Side-chain replacements in a minibinder against a nitrite reductase small subunit

The target, the small subunit of nitrite reductase (NADH) from Actinomycetes: MTLLHDICVWTNACAYDHLLPGRGVGVLLDDGSQAALFRLDDGSLYAVGNVDPFSGAAVMSRGIVGDRAGRVTVQSPILKQAFSLEDGSCLDDPAVSVPVYAVRVTADGLVQVGRDFQERIA

The starting minibinder, 67 residues long: PSKEEILFLYLEEYKKEYGIKDPWIFEYFKNVLRAMLKVFPNDTPEEIFEHFMEIFPDGDPDIPRPQ

Structure prediction before any mutation:
Amino acid sequence: MTLLHDICVWTNACAYDHLLPGRGVGVLLDDGSQAALFRLDDGSLYAVGNVDPFSGAAVMSRGIVGDRAGRVTVQSPILKQAFSLEDGSCLDDPAVSVPVYAVRVTADGLVQVGRDFQERIA
Amino acid sequence: PSKEEILFLYLEEYKKEYGIKDPWIFEYFKNVLRAMLKVFPNDTPEEIFEHFMEIFPDGDPDIPRPQ
């Protein structure tokens, strides 16, 4: 009998005060994947996949943060498609999305990026 | 030389200019240039590399590592 158990795996990214509004930073996660972590003008944090699915390049952290119809977005620096920072969907192609990661700030002001992981416990 | 070979020669000069020593960072930038070449097949190597430098003007992929 196999039991699966969801856990969140947190990776240390940087101090909160290291982040500049509108600028992304890349974060190398424990499974080798890359996240792009953003701080917005209101201080809110978002993390999405760093790989631009249209080009295959891991460059979303260099993307342009913006807003389209009230949705916060990041635009790829190569081919210019925009993705929702909230749910990862591409506003220019509904069949395409990027992963979304959890973000938290510890009591000491450290930003952490979380991914879900299923663990076998039996 | 191929477009890819020309781009990698430009990347060697870029590496020297910004003092890039980490082989992982150099390979990362090679992979970005390969991706750009695939999606801009009609651009010259100079046009592609100029776009690359607009994305990465400082030699830093902005990937922080834990302290």
């Amino acid at each position: 009998m196999t039991l699966l158990h969801d856990i969140c795996v947190w990776t240390n990214a940087c101090a909160y005060d290291h982040l500049l509004p509108g600028r992304g930073v890349g974060v190398l996660l424990d499974d080798g994947s890359q996240a792009a972590l953003f701080r917005l003008d209101d201080g809110s944090l978002y993390a999405v996949g760093n790989v631009d699915p249209f080009s295959g390049a891991a460059v979303m952290s260099r993307g342009i943060v913006g807003d389209r119809a009230g949705r916060v977005t990041v635009q790829s620096p190569i081919l210019k498609q925009a993705f929702s920072l909230e749910d990862g969907s591409c506003l220019d192609d509904p069949a395409v999305s990027v992963p979304v990661y959890a973000v938290r700030v510890t009591a000491d002001g450290l930003v952490q990026v979380g991914r879900d992981f299923q663990e076998r416990i039996a | 030389p191929s477009k890819e070979e020309i781009l990698f020669l430009y990347l060697e000069e870029y590496k020297k200019e910004y003092g890039i020593k980490d082989p992982w960072i150099f390979e990362y930038f090679k992979n970005v240039l390969r991706a750009m070449l695939k999606v801009f097949p009609n651009d010259t190597p100079e046009e592609i590399f100029e776009h690359f430098m607009e994305i990465f003007p400082d030699g830093d992929p902005d990937i922080p590592r834990p302290q």

The site on the target includes a loop carrying Ser55, Ala57, Ala58, Val59 and Arg62, a loop carrying Pro77, Ile78 and Leu79, and a strand through Val25 and Gly26. The binder meets the loops mainly with its second and third helices and the residues just after each, while its C-terminal loop reaches the strand.

The structures described here, and every gain, loss or lack of change, are estimates from computation, not measurements. Each variant is compared with the parent, the best design up to that point. The replaced residue always belongs to the binder.

1. What happens when Trp24, in the second helix, goes to Thr? Predicted affinity decreases. The tryptophan only grazes target Gln34, and threonine keeps no steady contact with the target. Binder Met36 also loses its packing on target Ile78. So light a direct contact hardly explains the result, though the large ring may help hold the surrounding structure in place. The starting design remains the parent.

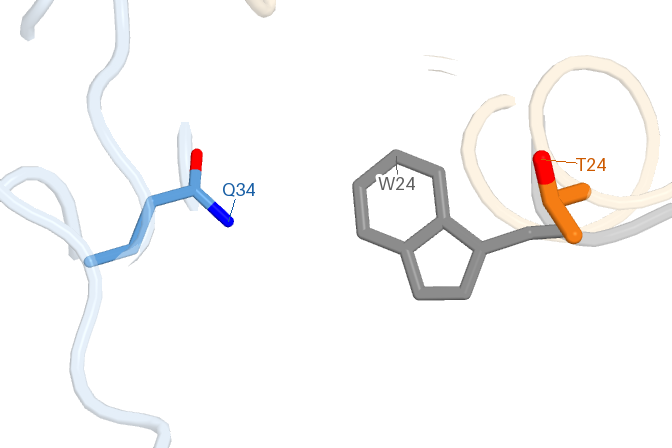
Trp24 to Thr beside target Gln34, with the old side chain in gray, the new one in orange and the target's residues in blue. These views use one predicted model apiece and draw its polar contacts as dashes; the text goes by what most predictions agree on, which may be fewer bonds.

2. How does Phe56 to Trp, just past the third helix, affect the complex? The modelled interface deteriorates sharply. Both rings pack on target Val59 and Arg62, so the contacts do not account for the difference. Possibly the larger indole fits poorly in a space that suits a phenyl ring. Phe56 stays.

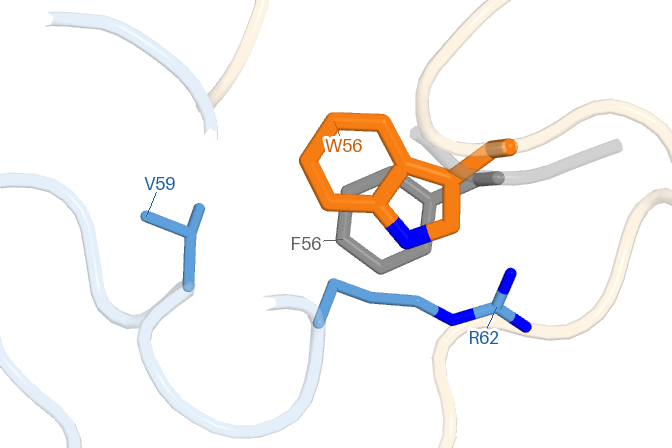
Phe56 to Trp, shown with target Val59 and Arg62.

3. What does Val32 to Ile do in the second helix? Predicted affinity increases. Valine packs on target Val59 alone, whereas isoleucine keeps that contact and also reaches Ala57 and Ala58. It retains valine's branch at the beta carbon and adds a methylene, which seems to fill out the fit against these small nonpolar residues. This variant becomes the parent.

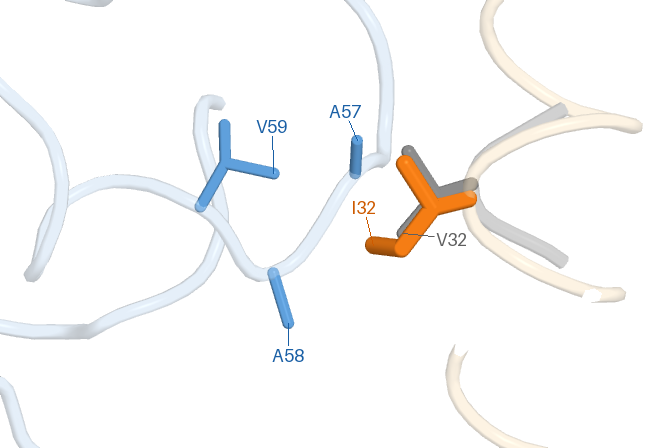
Val32 to Ile, shown with target Ala57, Ala58 and Val59.

4. Staying on that helix, what follows from Tyr28 to Leu? The modelled interface deteriorates. Tyrosine hydrogen-bonds to the backbone of target Ala58, while leucine has no hydroxyl and merely brushes target Gln34. Elsewhere, binder Asp58 gains a salt bridge with target Arg62, and binder Asp62 trades its hydrogen bond to target His18 for one to Ser61. These shifts apparently cannot make up for losing the tyrosine, which is retained.

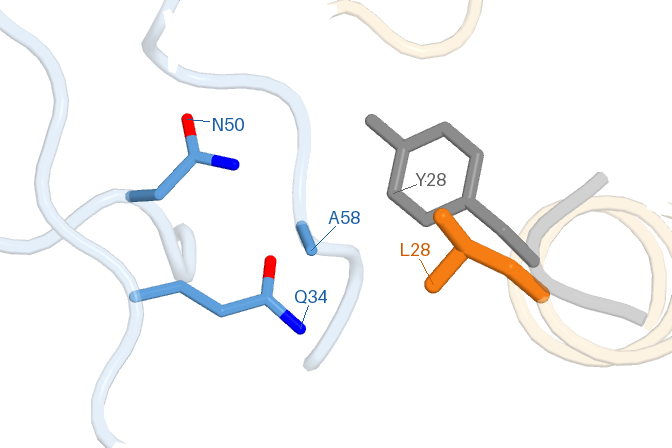
Tyr28 to Leu, shown with target Gln34, Asn50 and Ala58.

5. What is the effect of Asp58 to Asn in the C-terminal loop? Predicted affinity is essentially unchanged. The aspartate forms a salt bridge with target Arg62 in the starting design, but in the present parent it is only in glancing contact. Neutral asparagine makes no steady target contact. The charge therefore seems to contribute little, and the parent stands.

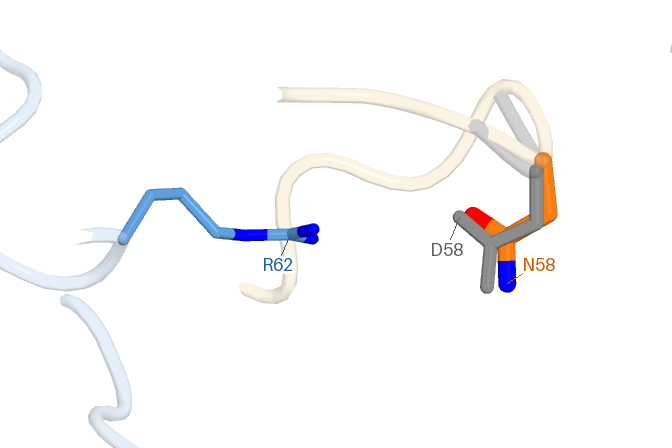
Asp58 to Asn, shown with target Arg62.

6. Further along the loop, how does Asp62 to Leu fare? Predicted affinity decreases steeply. The backbone hydrogen bond with target Gly26 survives, but the aspartate's hydrogen bond to target His18 disappears, and leucine packs on target Arg62 instead. Binder Trp24 also loses its packing on target Leu28. A small carboxylate probably suits the neighborhood of a histidine and an arginine better than a hydrocarbon does. Asp62 stays.

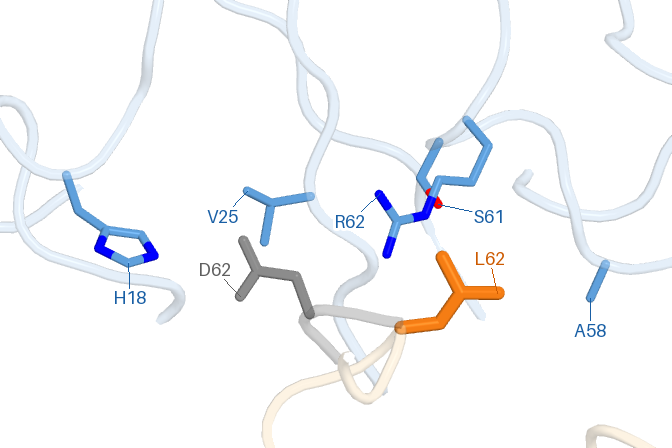
Asp62 to Leu, shown with target His18, Val25, Ala58, Ser61 and Arg62.

7. Back in the second helix, what comes of Ile32 to Leu? The modelled interface deteriorates greatly. Leucine keeps target Val59 but gives up Ala57 and Ala58. Binder Trp24 and Ile63 both come off target Leu28, although binder Pro64 gains packing on target Gly26. Leucine and isoleucine are isomers, and even the smaller valine has a better showing, so the position of the branch appears to matter. Ile32 is kept.

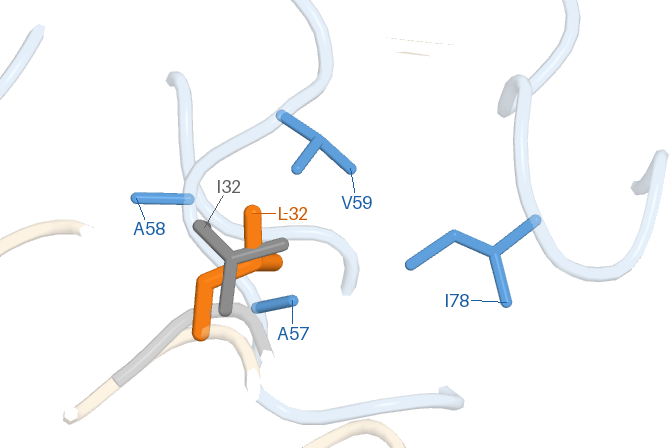
Ile32 to Leu, shown with target Ala57, Ala58, Val59 and Ile78.

8. One helical turn on, what does Met36 to Arg bring? A large decrease in predicted affinity. Either side chain only skims target Ile78, but with arginine, binder Phe40 stops packing on Ile78, and binder Trp24 and Ile63 stop packing on target Leu28. A charged group beside this hydrophobic patch may disturb how the whole helix sits. The parent keeps Met36.

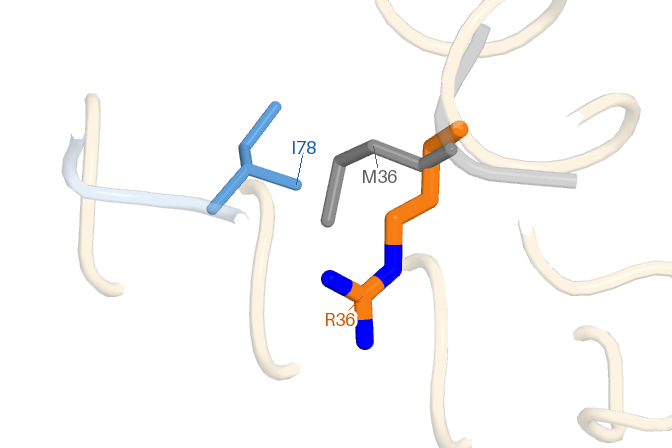
Met36 to Arg, shown with target Ile78.

9. How does the complex respond to Ile63 to Pro in the C-terminal loop? The modelled interface deteriorates. Isoleucine packs on target Gly26 and Leu28, whereas proline manages only a faint contact with Gly26. Binder Ile55 gains packing on target Ile78, evidently without compensating. Proline's short reach and constrained backbone may both hinder the loop from lying along the strand. Ile63 remains.

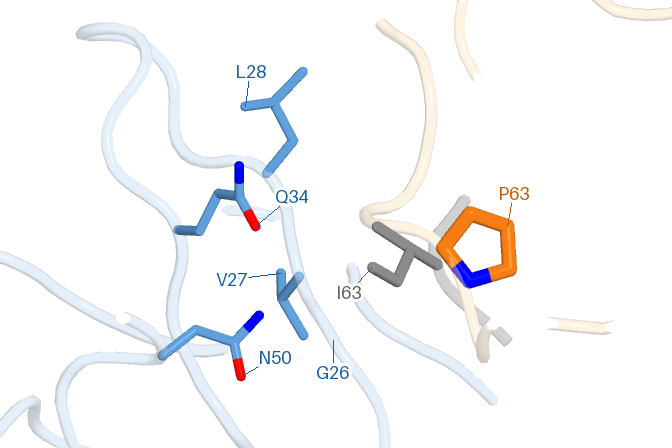
Ile63 to Pro, shown with target Gly26, Val27, Leu28, Gln34 and Asn50.

10. What about Phe40 to Leu, just beyond the second helix? Predicted affinity holds about level. Phenylalanine packs on target Ile78 and Leu79, and the smaller leucine only grazes Leu79. That packing looks useful in the structure, yet seems to add little to the overall result. The parent is unchanged.

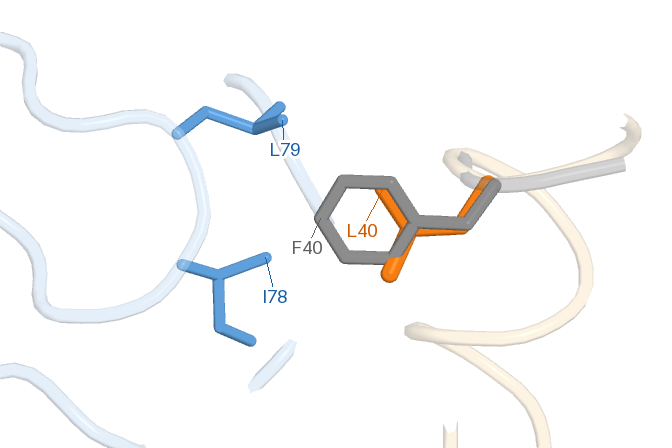
Phe40 to Leu, shown with target Ile78 and Leu79.

11. Near the end of the chain, what does Arg65 to Tyr do? The modelled interface is much as before. Arginine and tyrosine each make only slight contact with target Leu28, and binder Pro66 loses its packing on that residue. Neither the charge nor the ring appears to find a strong partner, so Arg65 is left in place.

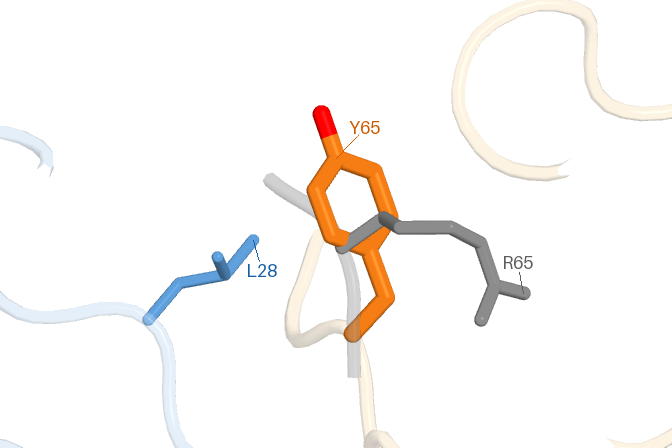
Arg65 to Tyr, shown with target Leu28.

12. Returning to the second helix, what happens with Trp24 to Glu? Predicted affinity decreases substantially. In this parent the tryptophan packs on target Leu28, while glutamate has no steady target contact. Binder Ile63 loses Leu28 too, and binder Asp62 loses its hydrogen bond to target His18, although binder Asp58 and Asp62 gain salt bridges with target Arg62. Taken with the threonine variant, this suggests a need for a large, mostly nonpolar side chain. Trp24 stays.

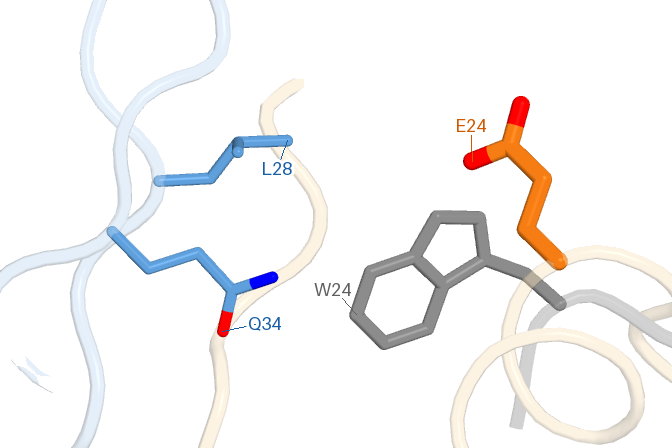
Trp24 to Glu, shown with target Leu28 and Gln34.

13. What is the result of Ala35 to Val, on the same helix? The modelled interface deteriorates severely. Alanine packs on target Ala57, and valine adds Ser55. Binder Asp58 and Pro64 also gain contacts, but binder Ile32 loses target Val59, Phe40 loses target Leu79, and Trp24 loses target Leu28. Branching so close to the backbone may nudge the helix out of position. Ala35 is retained.

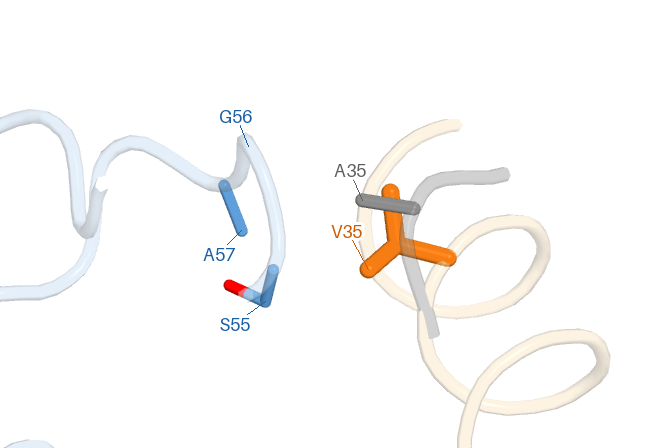
Ala35 to Val, shown with target Ser55, Gly56 and Ala57.

14. In the C-terminal loop, what follows from Pro64 to Tyr? The modelled interface improves. Proline only brushes target Ala13, Val25, Gly26 and Leu28. Tyrosine packs on target Ala13, Cys14, His18 and Val25, hydrogen-bonds to His18, and forms backbone-to-backbone hydrogen bonds with Gly26 and Leu28, while binder Ile63 gives up its packing on Leu28. The gain plausibly comes both from the ring and from the backbone NH, which proline lacks and which can pair with a strand edge. This variant is the new parent.

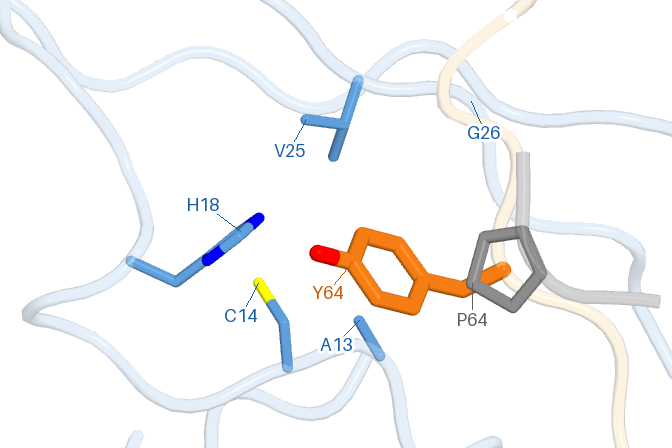
Pro64 to Tyr, shown with target Ala13, Cys14, His18, Val25 and Gly26.

15. In the third helix, how does His51 to Met fare? Predicted affinity scarcely moves. Histidine hydrogen-bonds to the backbone of target Pro77 and packs on Ile78, while methionine holds no steady target contact. Binder Ile32 also loses target Ala57 and Ala58. Binder Ile55 picks up packing on Ile78, which may offset some of these losses. The parent keeps His51.

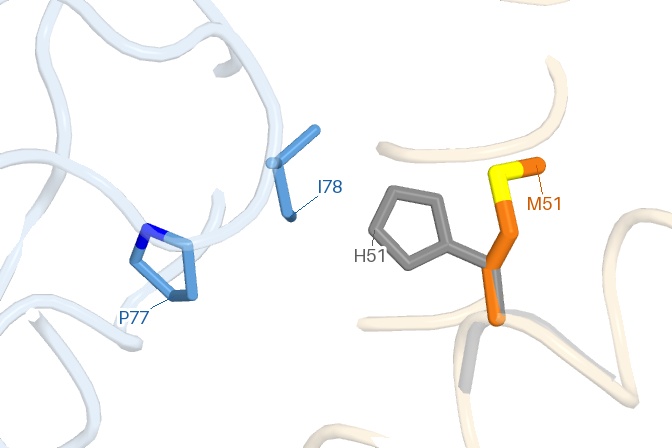
His51 to Met, shown with target Pro77 and Ile78.

16. What does Ala35 to Lys do in the second helix? The modelled interface neither improves nor deteriorates appreciably. Lysine keeps the packing on target Ala57 and adds Gly56, while binder Ile55 gains target Ile78 and binder Pro66 gains target Thr11. Unlike valine, lysine is unbranched and can bend away, so branching may matter more here than length, although the two variants have different parents. Ala35 stays.

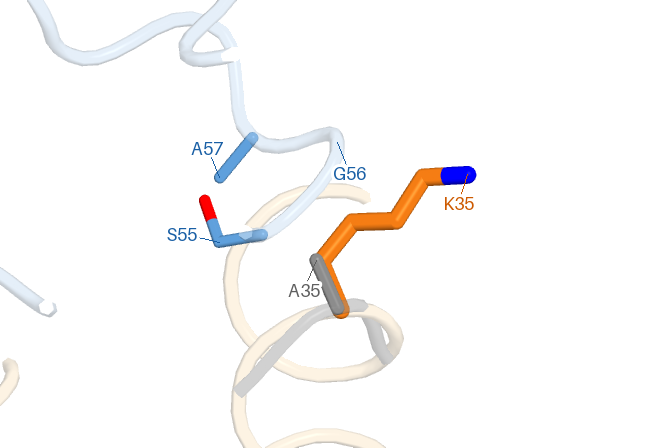
Ala35 to Lys, shown with target Ser55, Gly56 and Ala57.

17. Just past that helix, what comes of Phe40 to His? Predicted affinity stays about the same. The more polar ring only skims target Ile78 and Leu79, where phenylalanine packs on both, and binder Ile32 loses target Ala58. As with leucine, looser contact from this position seems to be tolerated. The parent stands.

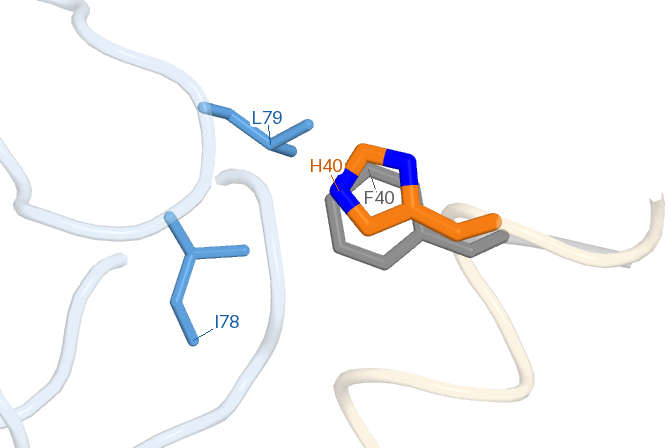
Phe40 to His, shown with target Ile78 and Leu79.

18. And what is the effect of Ile63 to Leu in the C-terminal loop? The modelled interface shows no clear change. Both isomers pack on target Gly26, though binder Ile32 again loses target Ala58. Leucine preserves the reach and backbone freedom that proline takes away, which may be all this position requires. Ile63 is kept.

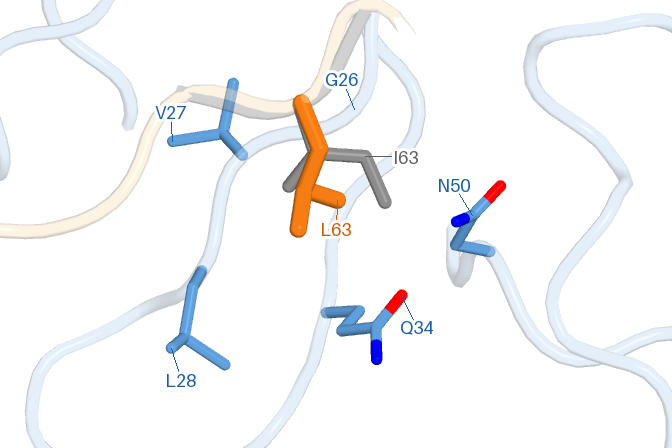
Ile63 to Leu, shown with target Gly26, Val27, Leu28, Gln34 and Asn50.

The best design overall is variant 14, which carries Val32 to Ile and Pro64 to Tyr. Its predicted affinity is far higher than that of the starting design, and its interface is modelled with confidence.

Its sequence: PSKEEILFLYLEEYKKEYGIKDPWIFEYFKNILRAMLKVFPNDTPEEIFEHFMEIFPDGDPDIYRPQ

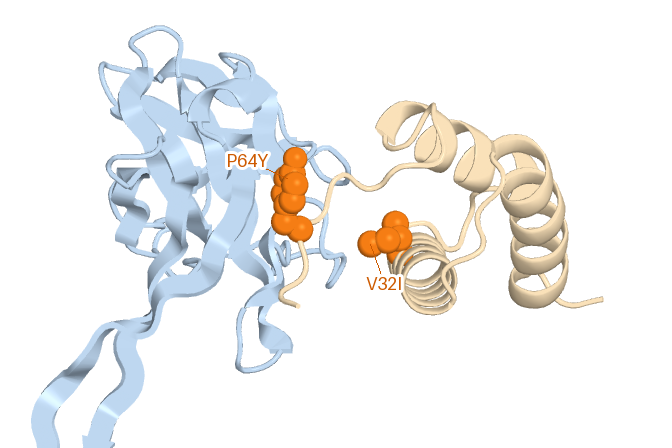
The whole final complex, with the target in pale blue, the binder in pale orange and the side chains that differ from the start as orange spheres.

So what does this target want from a binder? Along the target loop from Ala57 to Arg62, the predictions favor a close, shape-specific fit: isoleucine at binder position 32, tyrosine at 28 to hydrogen-bond to the backbone, and phenylalanine at 56. Along the target strand, they favor tyrosine at binder position 64, whose backbone pairs with Gly26 and Leu28 while its ring reaches His18. They also favor aspartate at binder position 62, an aliphatic side chain at 63, and tryptophan at 24 and methionine at 36, which may act partly as supports.

Binder positions 40, 51, 58 and 65 tolerate the replacements tried, and 35 accepts alanine or lysine. Binder Val39, Ile55 and Asp60 also contact the target but are untested. The predictions argue against proline at binder positions 63 and 64, valine at 35, leucine at 28, 32 or 62, tryptophan at 56, threonine or glutamate at 24, and arginine at 36. Throughout, they favor well-fitted packing and hydrogen bonds to the target's backbone over extra salt bridges with target Arg62.